# Mutating a nanobody against a Planomicrobium DUF1871 protein

A surface of greasy side chains and exposed backbone poses a double problem: a binder must cover the hydrocarbon without stranding the polar groups beside it. The DUF1871 domain-containing protein from Planomicrobium presents such a site, formed by loops and adjoining helices. All structures and effects here are predicted, and none comes from measurement.

Target: MVNEEMNKQAGIIMEEWDPLALGGGMYSNPIIDVIEQLQLLDDPSGLAKQIQSIYQISFGIWIPLEKCVAVSYKLLALKFEAKNII

Starting nanobody: EVQLVESGGGLVQPGGSLRLSCAASGVTNPILMAGWFRQAPGKGREFVATHSNQYGISRTNYADSVKGRFTISRDNAGNSVYLQMNSLRAEDTAVYYCLFVAPKDDDDDELESYWGQGTQVTVSS

Structure prediction before any mutation:
Amino acid sequence: MVNEEMNKQAGIIMEEWDPLALGGGMYSNPIIDVIEQLQLLDDPSGLAKQIQSIYQISFGIWIPLEKCVAVSYKLLALKFEAKNII
Amino acid sequence: EVQLVESGGGLVQPGGSLRLSCAASGVTNPILMAGWFRQAPGKGREFVATHSNQYGISRTNYADSVKGRFTISRDNAGNSVYLQMNSLRAEDTAVYYCLFVAPKDDDDDELESYWGQGTQVTVSS
Repeated sequence: MVNEEMNKQAGIIMEEWDPLALGGGMYSNPIIDVIEQLQLLDDPSGLAKQIQSIYQISFGIWIPLEKCVAVSYKLLALKFEAKNII
Repeated sequence: EVQLVESGGGLVQPGGSLRLSCAASGVTNPILMAGWFRQAPGKGREFVATHSNQYGISRTNYADSVKGRFTISRDNAGNSVYLQMNSLRAEDTAVYYCLFVAPKDDDDDELESYWGQGTQVTVSS
């Protein structure tokens, strides 16, 4: 596995997350930013705060931090699995 | 049953103005977010502007491409949303869709979105 597959799978996770119930394809820009942060961060709390900030900047909505933490664990599990395979 | 009625689109010259309106009926829960997305030919639907009311705080957000030219507003009841579009440019040509997001029932964990059918805005010389 390579970072390209991890990024693809992370994108799928974030499109399915759909925290504002907007439907597919409505989150392209914030998802790009989240994937960039996933590359830089290994800490679930830190990643969750970035996700919350990214969506607030994009939509003006503070998604509850606990939802952001839940999805950050999914993303980091993917990242951890990718590193162990390699 | 929720119904959205959009109006205000049309043909306008560059530099002109249009005001879009979207009225919702049948919404029984407080609207968390209202806004506008647009879709130009051959492109995906893109964010334009939102007005949110969360925890007693209202916020507006705009795409960088429209900041300073577009203004979103809502009536006091929150069932209508408006987009004042000034200094229009050719790149603003698109179908504009209004959006309302509200709780599906009394449970804040489940949201539902409602989209209008779209109104065409064409900016052409």

Numbering is sequential along each chain rather than by an antibody scheme. Mutations are always in the binder, and each design is compared with its parent, the best design so far.

## Thr50Gly + Gln54Leu + Val101Asn

This variant shows a large loss of predicted affinity and is dropped. In the parent, CDR2 residue Thr50 hydrogen-bonds to the backbone of target Phe59, while Gln54 bonds to the backbone of target Trp62 and lies against Ile61 and Trp62. Neither replacement side chain can form such bonds, and Asn101 puts a polar group near target Leu20 and Leu22. No reliable pose emerges, so these explanations are inferences.

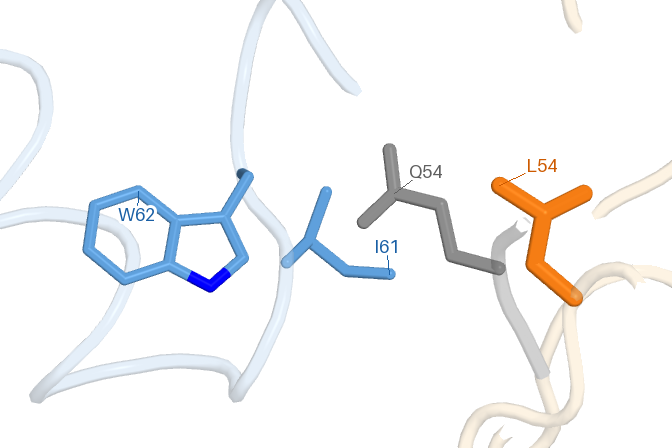
Gln54Leu overlaid on the parent's pose near target Ile61 and Trp62, with the old side chain gray, the new one orange and target residues blue. Throughout, dashed lines are the polar contacts of just the one model drawn; the text counts only contacts that most of the models share.

## Thr50Ser + Ser52Gly

Thr50Ser + Ser52Gly modifies CDR2, and predicted affinity holds steady. Ser50 bonds to the backbone of target Ser58 instead of Phe59. Gly52 gives up the serine's bond to target Gly60 and its contact with Ile61. Binder Arg59 settles against Gly60, perhaps compensating, although binder Asn61 loses its bond to target Ile57. The parent is retained.

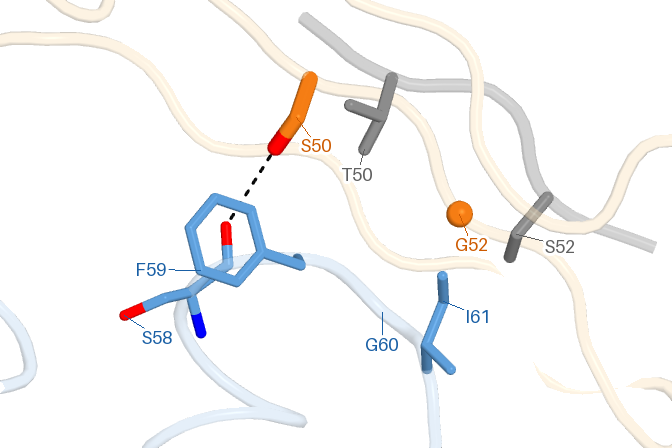
Thr50Ser + Ser52Gly beside target Ser58, Phe59, Gly60 and Ile61.

## Tyr55Trp + Leu111Ile + Glu112Leu

These mutations yield a looser predicted binder, which is set aside. Parental Tyr55 and Glu112 only graze target Trp62 and Ala21, respectively, whereas Leu111 in CDR3 rests on target Leu20. Isoleucine branches closer to the backbone and may fit there less well, but without a dependable pose the cause is unresolved.

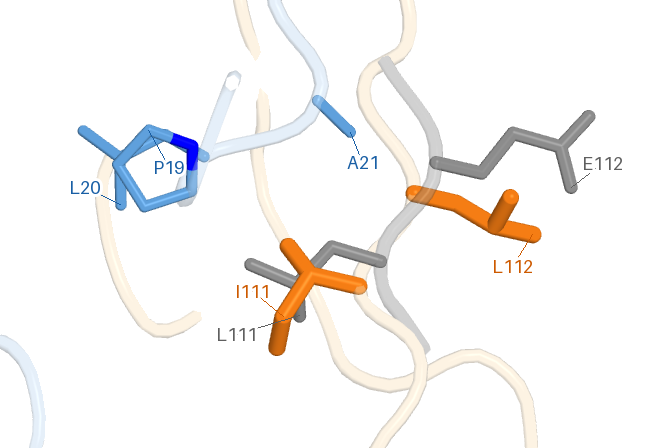
Leu111Ile + Glu112Leu near target Pro19, Leu20 and Ala21.

## Arg59Thr + Leu99Phe + Val101Met

With these mutations, the modelled complex seems about as tightly bound, and the parent stays. In CDR3, Phe99 keeps the leucine's contact with target Leu22 and reaches Met26, while Met101 turns a glancing approach to target Leu20 into packing. Thr59 meets target Gly60. Losses elsewhere may offset this: binder Leu32 leaves target Ile61, Gln54 stops packing against Trp62, and Asn61 releases Ile57.

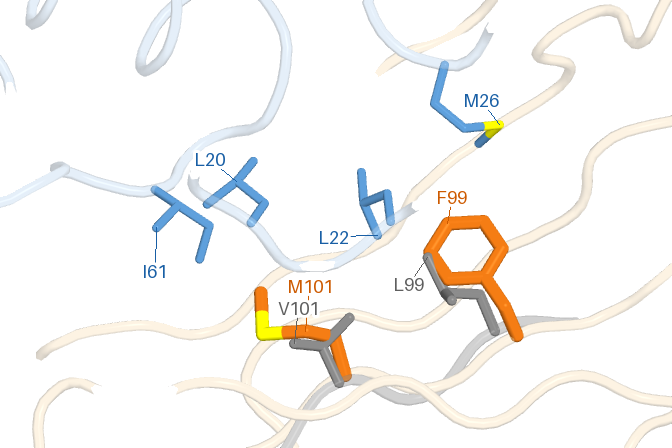
Leu99Phe + Val101Met with target Leu20, Leu22, Met26 and Ile61.

## Asp109Ser + Glu112Gly + Ser113Arg

Predicted affinity drops sharply for this CDR3 variant, which is discarded. Asp109 and Glu112 have only marginal contacts in the parent, but Ser113 hydrogen-bonds to the backbone of target Ala21. A long, charged arginine may be hard to accommodate so close to that loop, and glycine may loosen CDR3. There is no credible pose to test either idea.

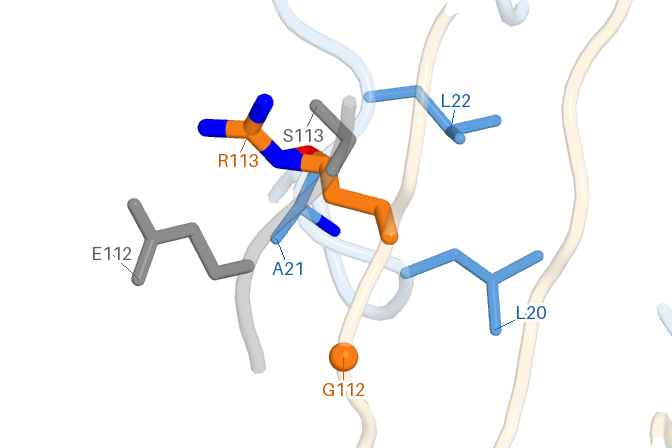
Glu112Gly + Ser113Arg near target Leu20, Ala21 and Leu22.

## Tyr55Leu + Leu99Asn + Ser113Glu

When these mutations are introduced, predicted affinity falls steeply, and the parent stands. Asn99 replaces the hydrocarbon covering target Leu22 with an amide, and Glu113 brings charge to the Ala21 backbone. Both could be costly to remove from water. Leu55 also removes a ring near target Trp62, and the uncertain pose leaves the contributions unclear.

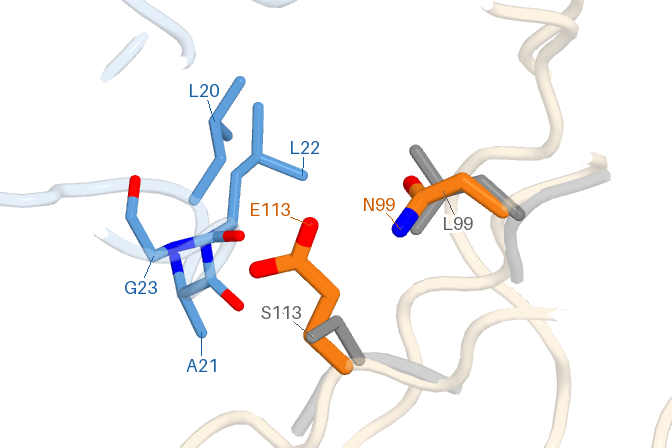
Leu99Asn + Ser113Glu overlaid on the parent's pose near target Leu20, Ala21 and Leu22.

## Lys104Arg + Leu111Lys + Ser113Ala

This combination yields a binder predicted to match the parent, and it is not carried forward. Ala113 trades the bond to target Ala21 for nonpolar contact with Leu22. Lys111 still lies on target Leu20, presumably through its methylene chain, and position 104 makes no lasting contact. Binder Glu110 gains a salt bridge to target Lys67, but Leu32, Gln54 and Asn61 lose contacts with target Ile61, Trp62 and Ile57, respectively.

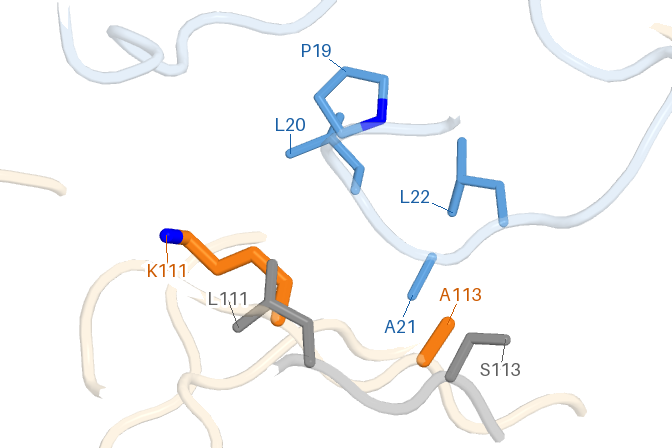
Leu111Lys + Ser113Ala beside target Pro19, Leu20, Ala21 and Leu22.

## Leu99Phe + Ser113Ala

With this pair, the modelled complex seems far more tightly bound, and the design becomes the parent. Phe99 takes over the leucine's contact with target Leu22, and Ala113 joins it there, giving up the bond to Ala21. Binder Met33 also reaches Leu22, while Asn61 gains packing on target Ser58 and a backbone bond to Gly60.

A more complete nonpolar enclosure of Leu22 plausibly explains the gain. Each mutation appeared earlier in a neutral design, so either they cooperate or their earlier companions masked a benefit.

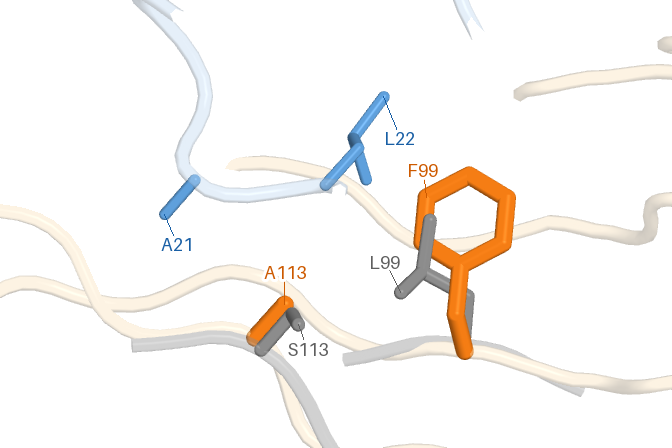
Leu99Phe + Ser113Ala with target Ala21 and Leu22.

## Thr50Val + Arg59Ser

This variant gains predicted affinity and is adopted as the parent. Valine resembles threonine in shape but has a methyl in place of the hydroxyl, and position 50 switches from bonding to the backbone of target Phe59 to packing against that residue. Ser59 removes a long cation that only brushed target Gln56, Gly60 and Trp62. Either change could contribute.

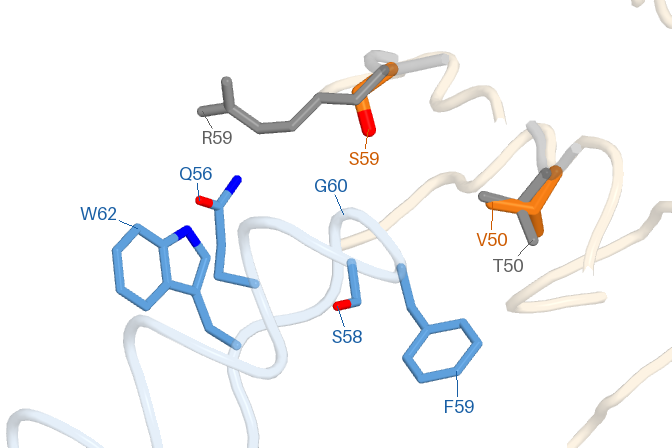
Thr50Val + Arg59Ser near target Gln56, Phe59, Gly60 and Trp62.

## Ser52Asp + Ser59Tyr

Through Ser52Asp + Ser59Tyr, predicted affinity falls a long way, and the design is dropped. Parental Ser52 bonds to the backbone of target Gly60 and touches Ile61, a close setting that may not tolerate a carboxylate. Tyr59 adds a ring where serine scarcely reaches Gly60. No trustworthy pose separates their effects.

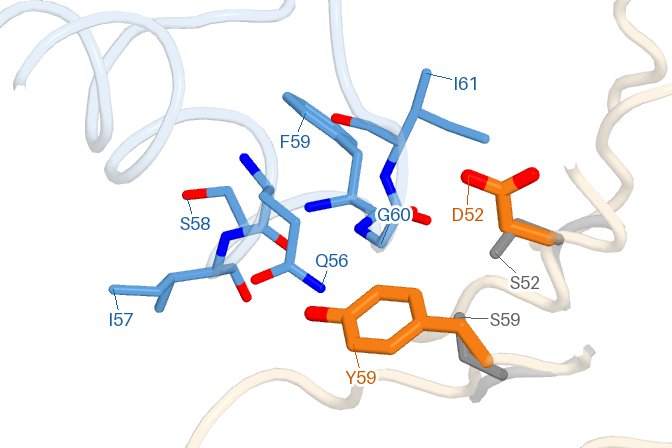
Ser52Asp + Ser59Tyr overlaid on the parent's pose near target Ile57, Phe59, Gly60 and Ile61.

## Met33Ala + Ser59Trp + Leu111Phe

Applied to the parent, these mutations yield a tighter predicted binder, which replaces it. Unlike the serine, Trp59 lies against target Ile57 and Gly60 and hydrogen-bonds to the backbone of Gln56 and Ile57, so bulk itself is tolerated here. Phe111 extends the leucine's contact with target Leu20 to Ile61 and Pro64, bridging the two loops.

In CDR1, Ala33 keeps target Ile61 but relinquishes Leu20 and Leu22, possibly making room for Phe111. Binder Phe37 shifts from target Leu22 to Phe59, and Tyr55 meets Trp62. The gain cannot be divided among the mutations.

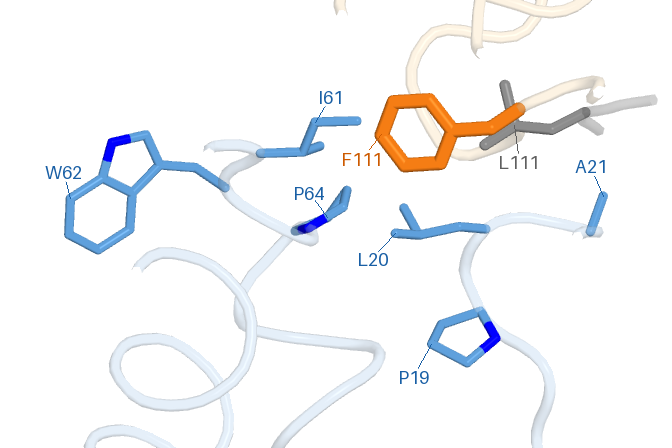
Leu111Phe among target Leu20, Ile61, Trp62 and Pro64.

## Gln54Glu + Phe111Ile

With these mutations, the modelled complex seems more loosely bound, so the parent is kept. Glu54 preserves the backbone bond to target Trp62 but no longer packs against Ile61 or Trp62. Ile111 reaches only target Leu20, losing Ile61 and Pro64, and binder Trp59 loses its bond to Gln56. Thinner coverage around target Ile61 is a plausible cause.

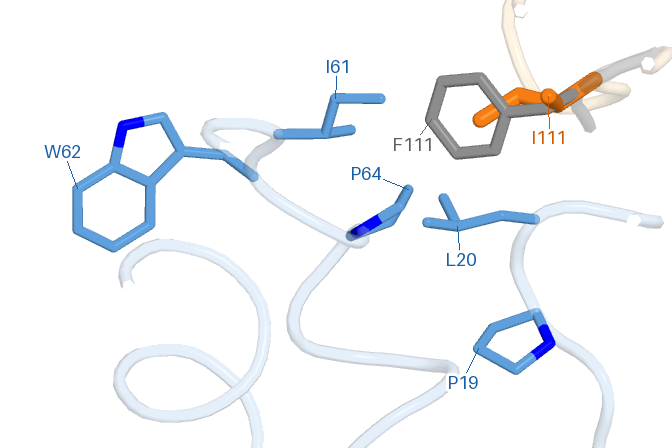
Phe111Ile near target Leu20, Ile61 and Pro64.

## Ala33Tyr + Phe99Glu

This variant shows a large predicted loss and is discarded. Glu99 puts charge where the ring covered target Leu22, echoing the polar substitution in the Asn99 design. Tyr33 adds considerable bulk where alanine already touches target Ile61. Poor solvation and crowding are both plausible, although the pose is too uncertain to show either.

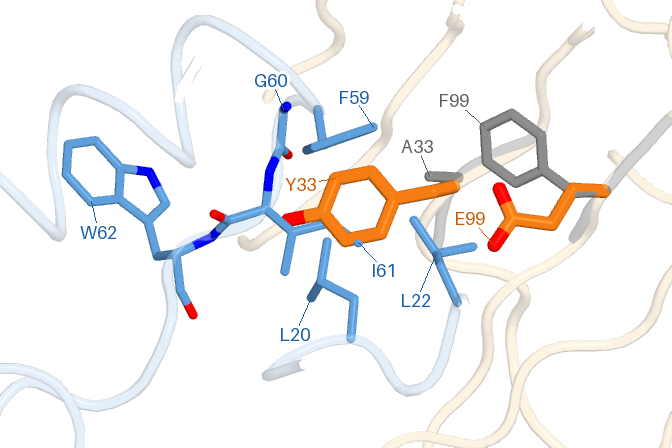
Ala33Tyr + Phe99Glu overlaid on the parent's pose near target Leu20, Leu22 and Ile61.

## Gln54Asn + Asp109Tyr

After these mutations, predicted affinity holds steady, and the parent remains. Tyr109 removes a negative charge near target Glu66 and packs along Pro64, Glu66 and Lys67, keeping the backbone bond to Lys67. The shorter Asn54 loses stable contact with target Ile61 and Trp62, and binder Tyr55 also leaves Trp62. The effects may cancel.

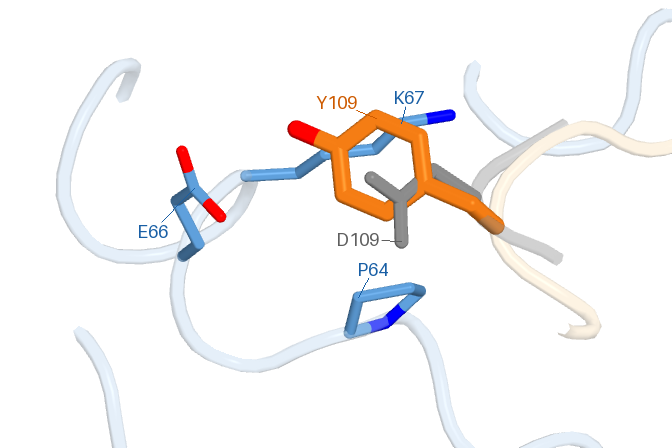
Asp109Tyr beside target Pro64, Glu66 and Lys67.

## Ser52Tyr + Gln54Tyr

This pair yields a much looser predicted binder and is not kept. Two large rings replace the side chains that bond to the backbone of target Gly60 and Trp62. Glycine at 52 and asparagine at 54 were tolerated despite losing those bonds, so crowding seems the likelier problem. No reliable pose confirms it.

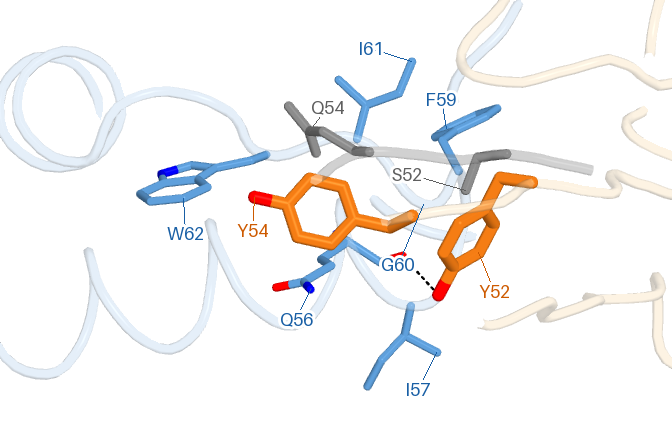
Ser52Tyr + Gln54Tyr near target Gly60, Ile61 and Trp62.

## Phe111Ala + Ala113His

With these mutations, the modelled complex seems far more loosely bound, and the parent stands. Ala111 removes the ring spanning target Leu20, Ile61 and Pro64, while His113 adds bulk where a methyl fits against Ala21 and Leu22. The pose is undetermined, but a gap at one position and crowding at the other would explain the loss.

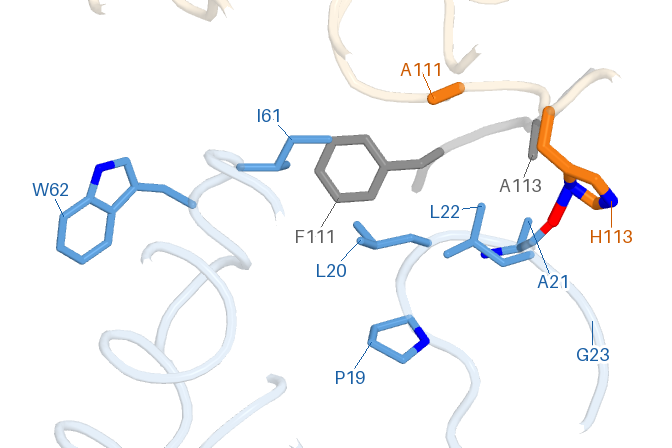
Phe111Ala + Ala113His near target Leu20, Ala21, Leu22 and Ile61.

## Asp109Tyr + Phe111Met

This variant is at parity in predicted affinity and does not replace the parent. Tyr109 again lies along target Pro64, Glu66 and Lys67, while Met111 retains only Leu20 of the ring's partners. Binder Leu32 and Val101 pick up target Ile61 and Leu22, respectively. Tyr109 may be offsetting a loss, but it is never tested alone.

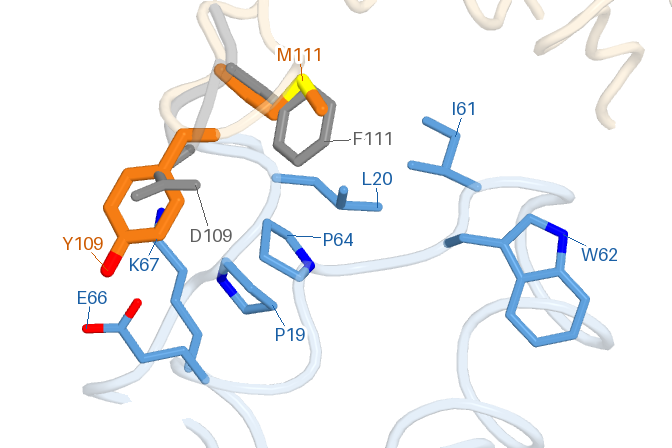
Asp109Tyr + Phe111Met with target Leu20, Ile61, Pro64, Glu66 and Lys67.

## The resulting design

The best design carries Met33Ala + Thr50Val + Arg59Trp + Leu99Phe + Leu111Phe + Ser113Ala. It is predicted to bind far more tightly than the starting nanobody, with a confidently modelled interface.

Final sequence: EVQLVESGGGLVQPGGSLRLSCAASGVTNPILAAGWFRQAPGKGREFVAVHSNQYGISWTNYADSVKGRFTISRDNAGNSVYLQMNSLRAEDTAVYYCFFVAPKDDDDDEFEAYWGQGTQVTVSS

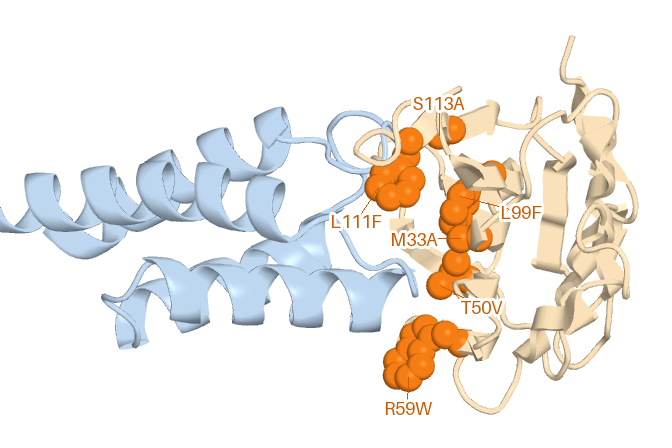
The final complex, with the target pale blue, the binder pale orange and the mutated side chains as orange spheres.

## What the target wants from a binder

The predictions favor close nonpolar coverage of both target loops. Target Leu22 is best served by binder Phe99 and a small Ala113, supported by framework Trp115, which joins Phe37 and Arg45 on target Met26. Phe111 spans target Leu20, Ile61 and Pro64, with Ala33 also against Ile61. Binder Val50, Phe37 and Phe47 cover target Phe59.

Along the target backbone from Gln56 to Trp62, the predictions favor side chains that both pack and hydrogen-bond: binder Ser52, Gln54, Trp59 and Asn61. At the edge, binder Glu110 pairs with target Lys67, and position 109 accepts aspartate or tyrosine.

They disfavor designs with polar or charged residues at binder position 99, large or charged ones at 52 and 113, tyrosine at 33, or alanine or isoleucine at 111. Because every mutation was tested alongside others, these preferences remain inferences from combinations.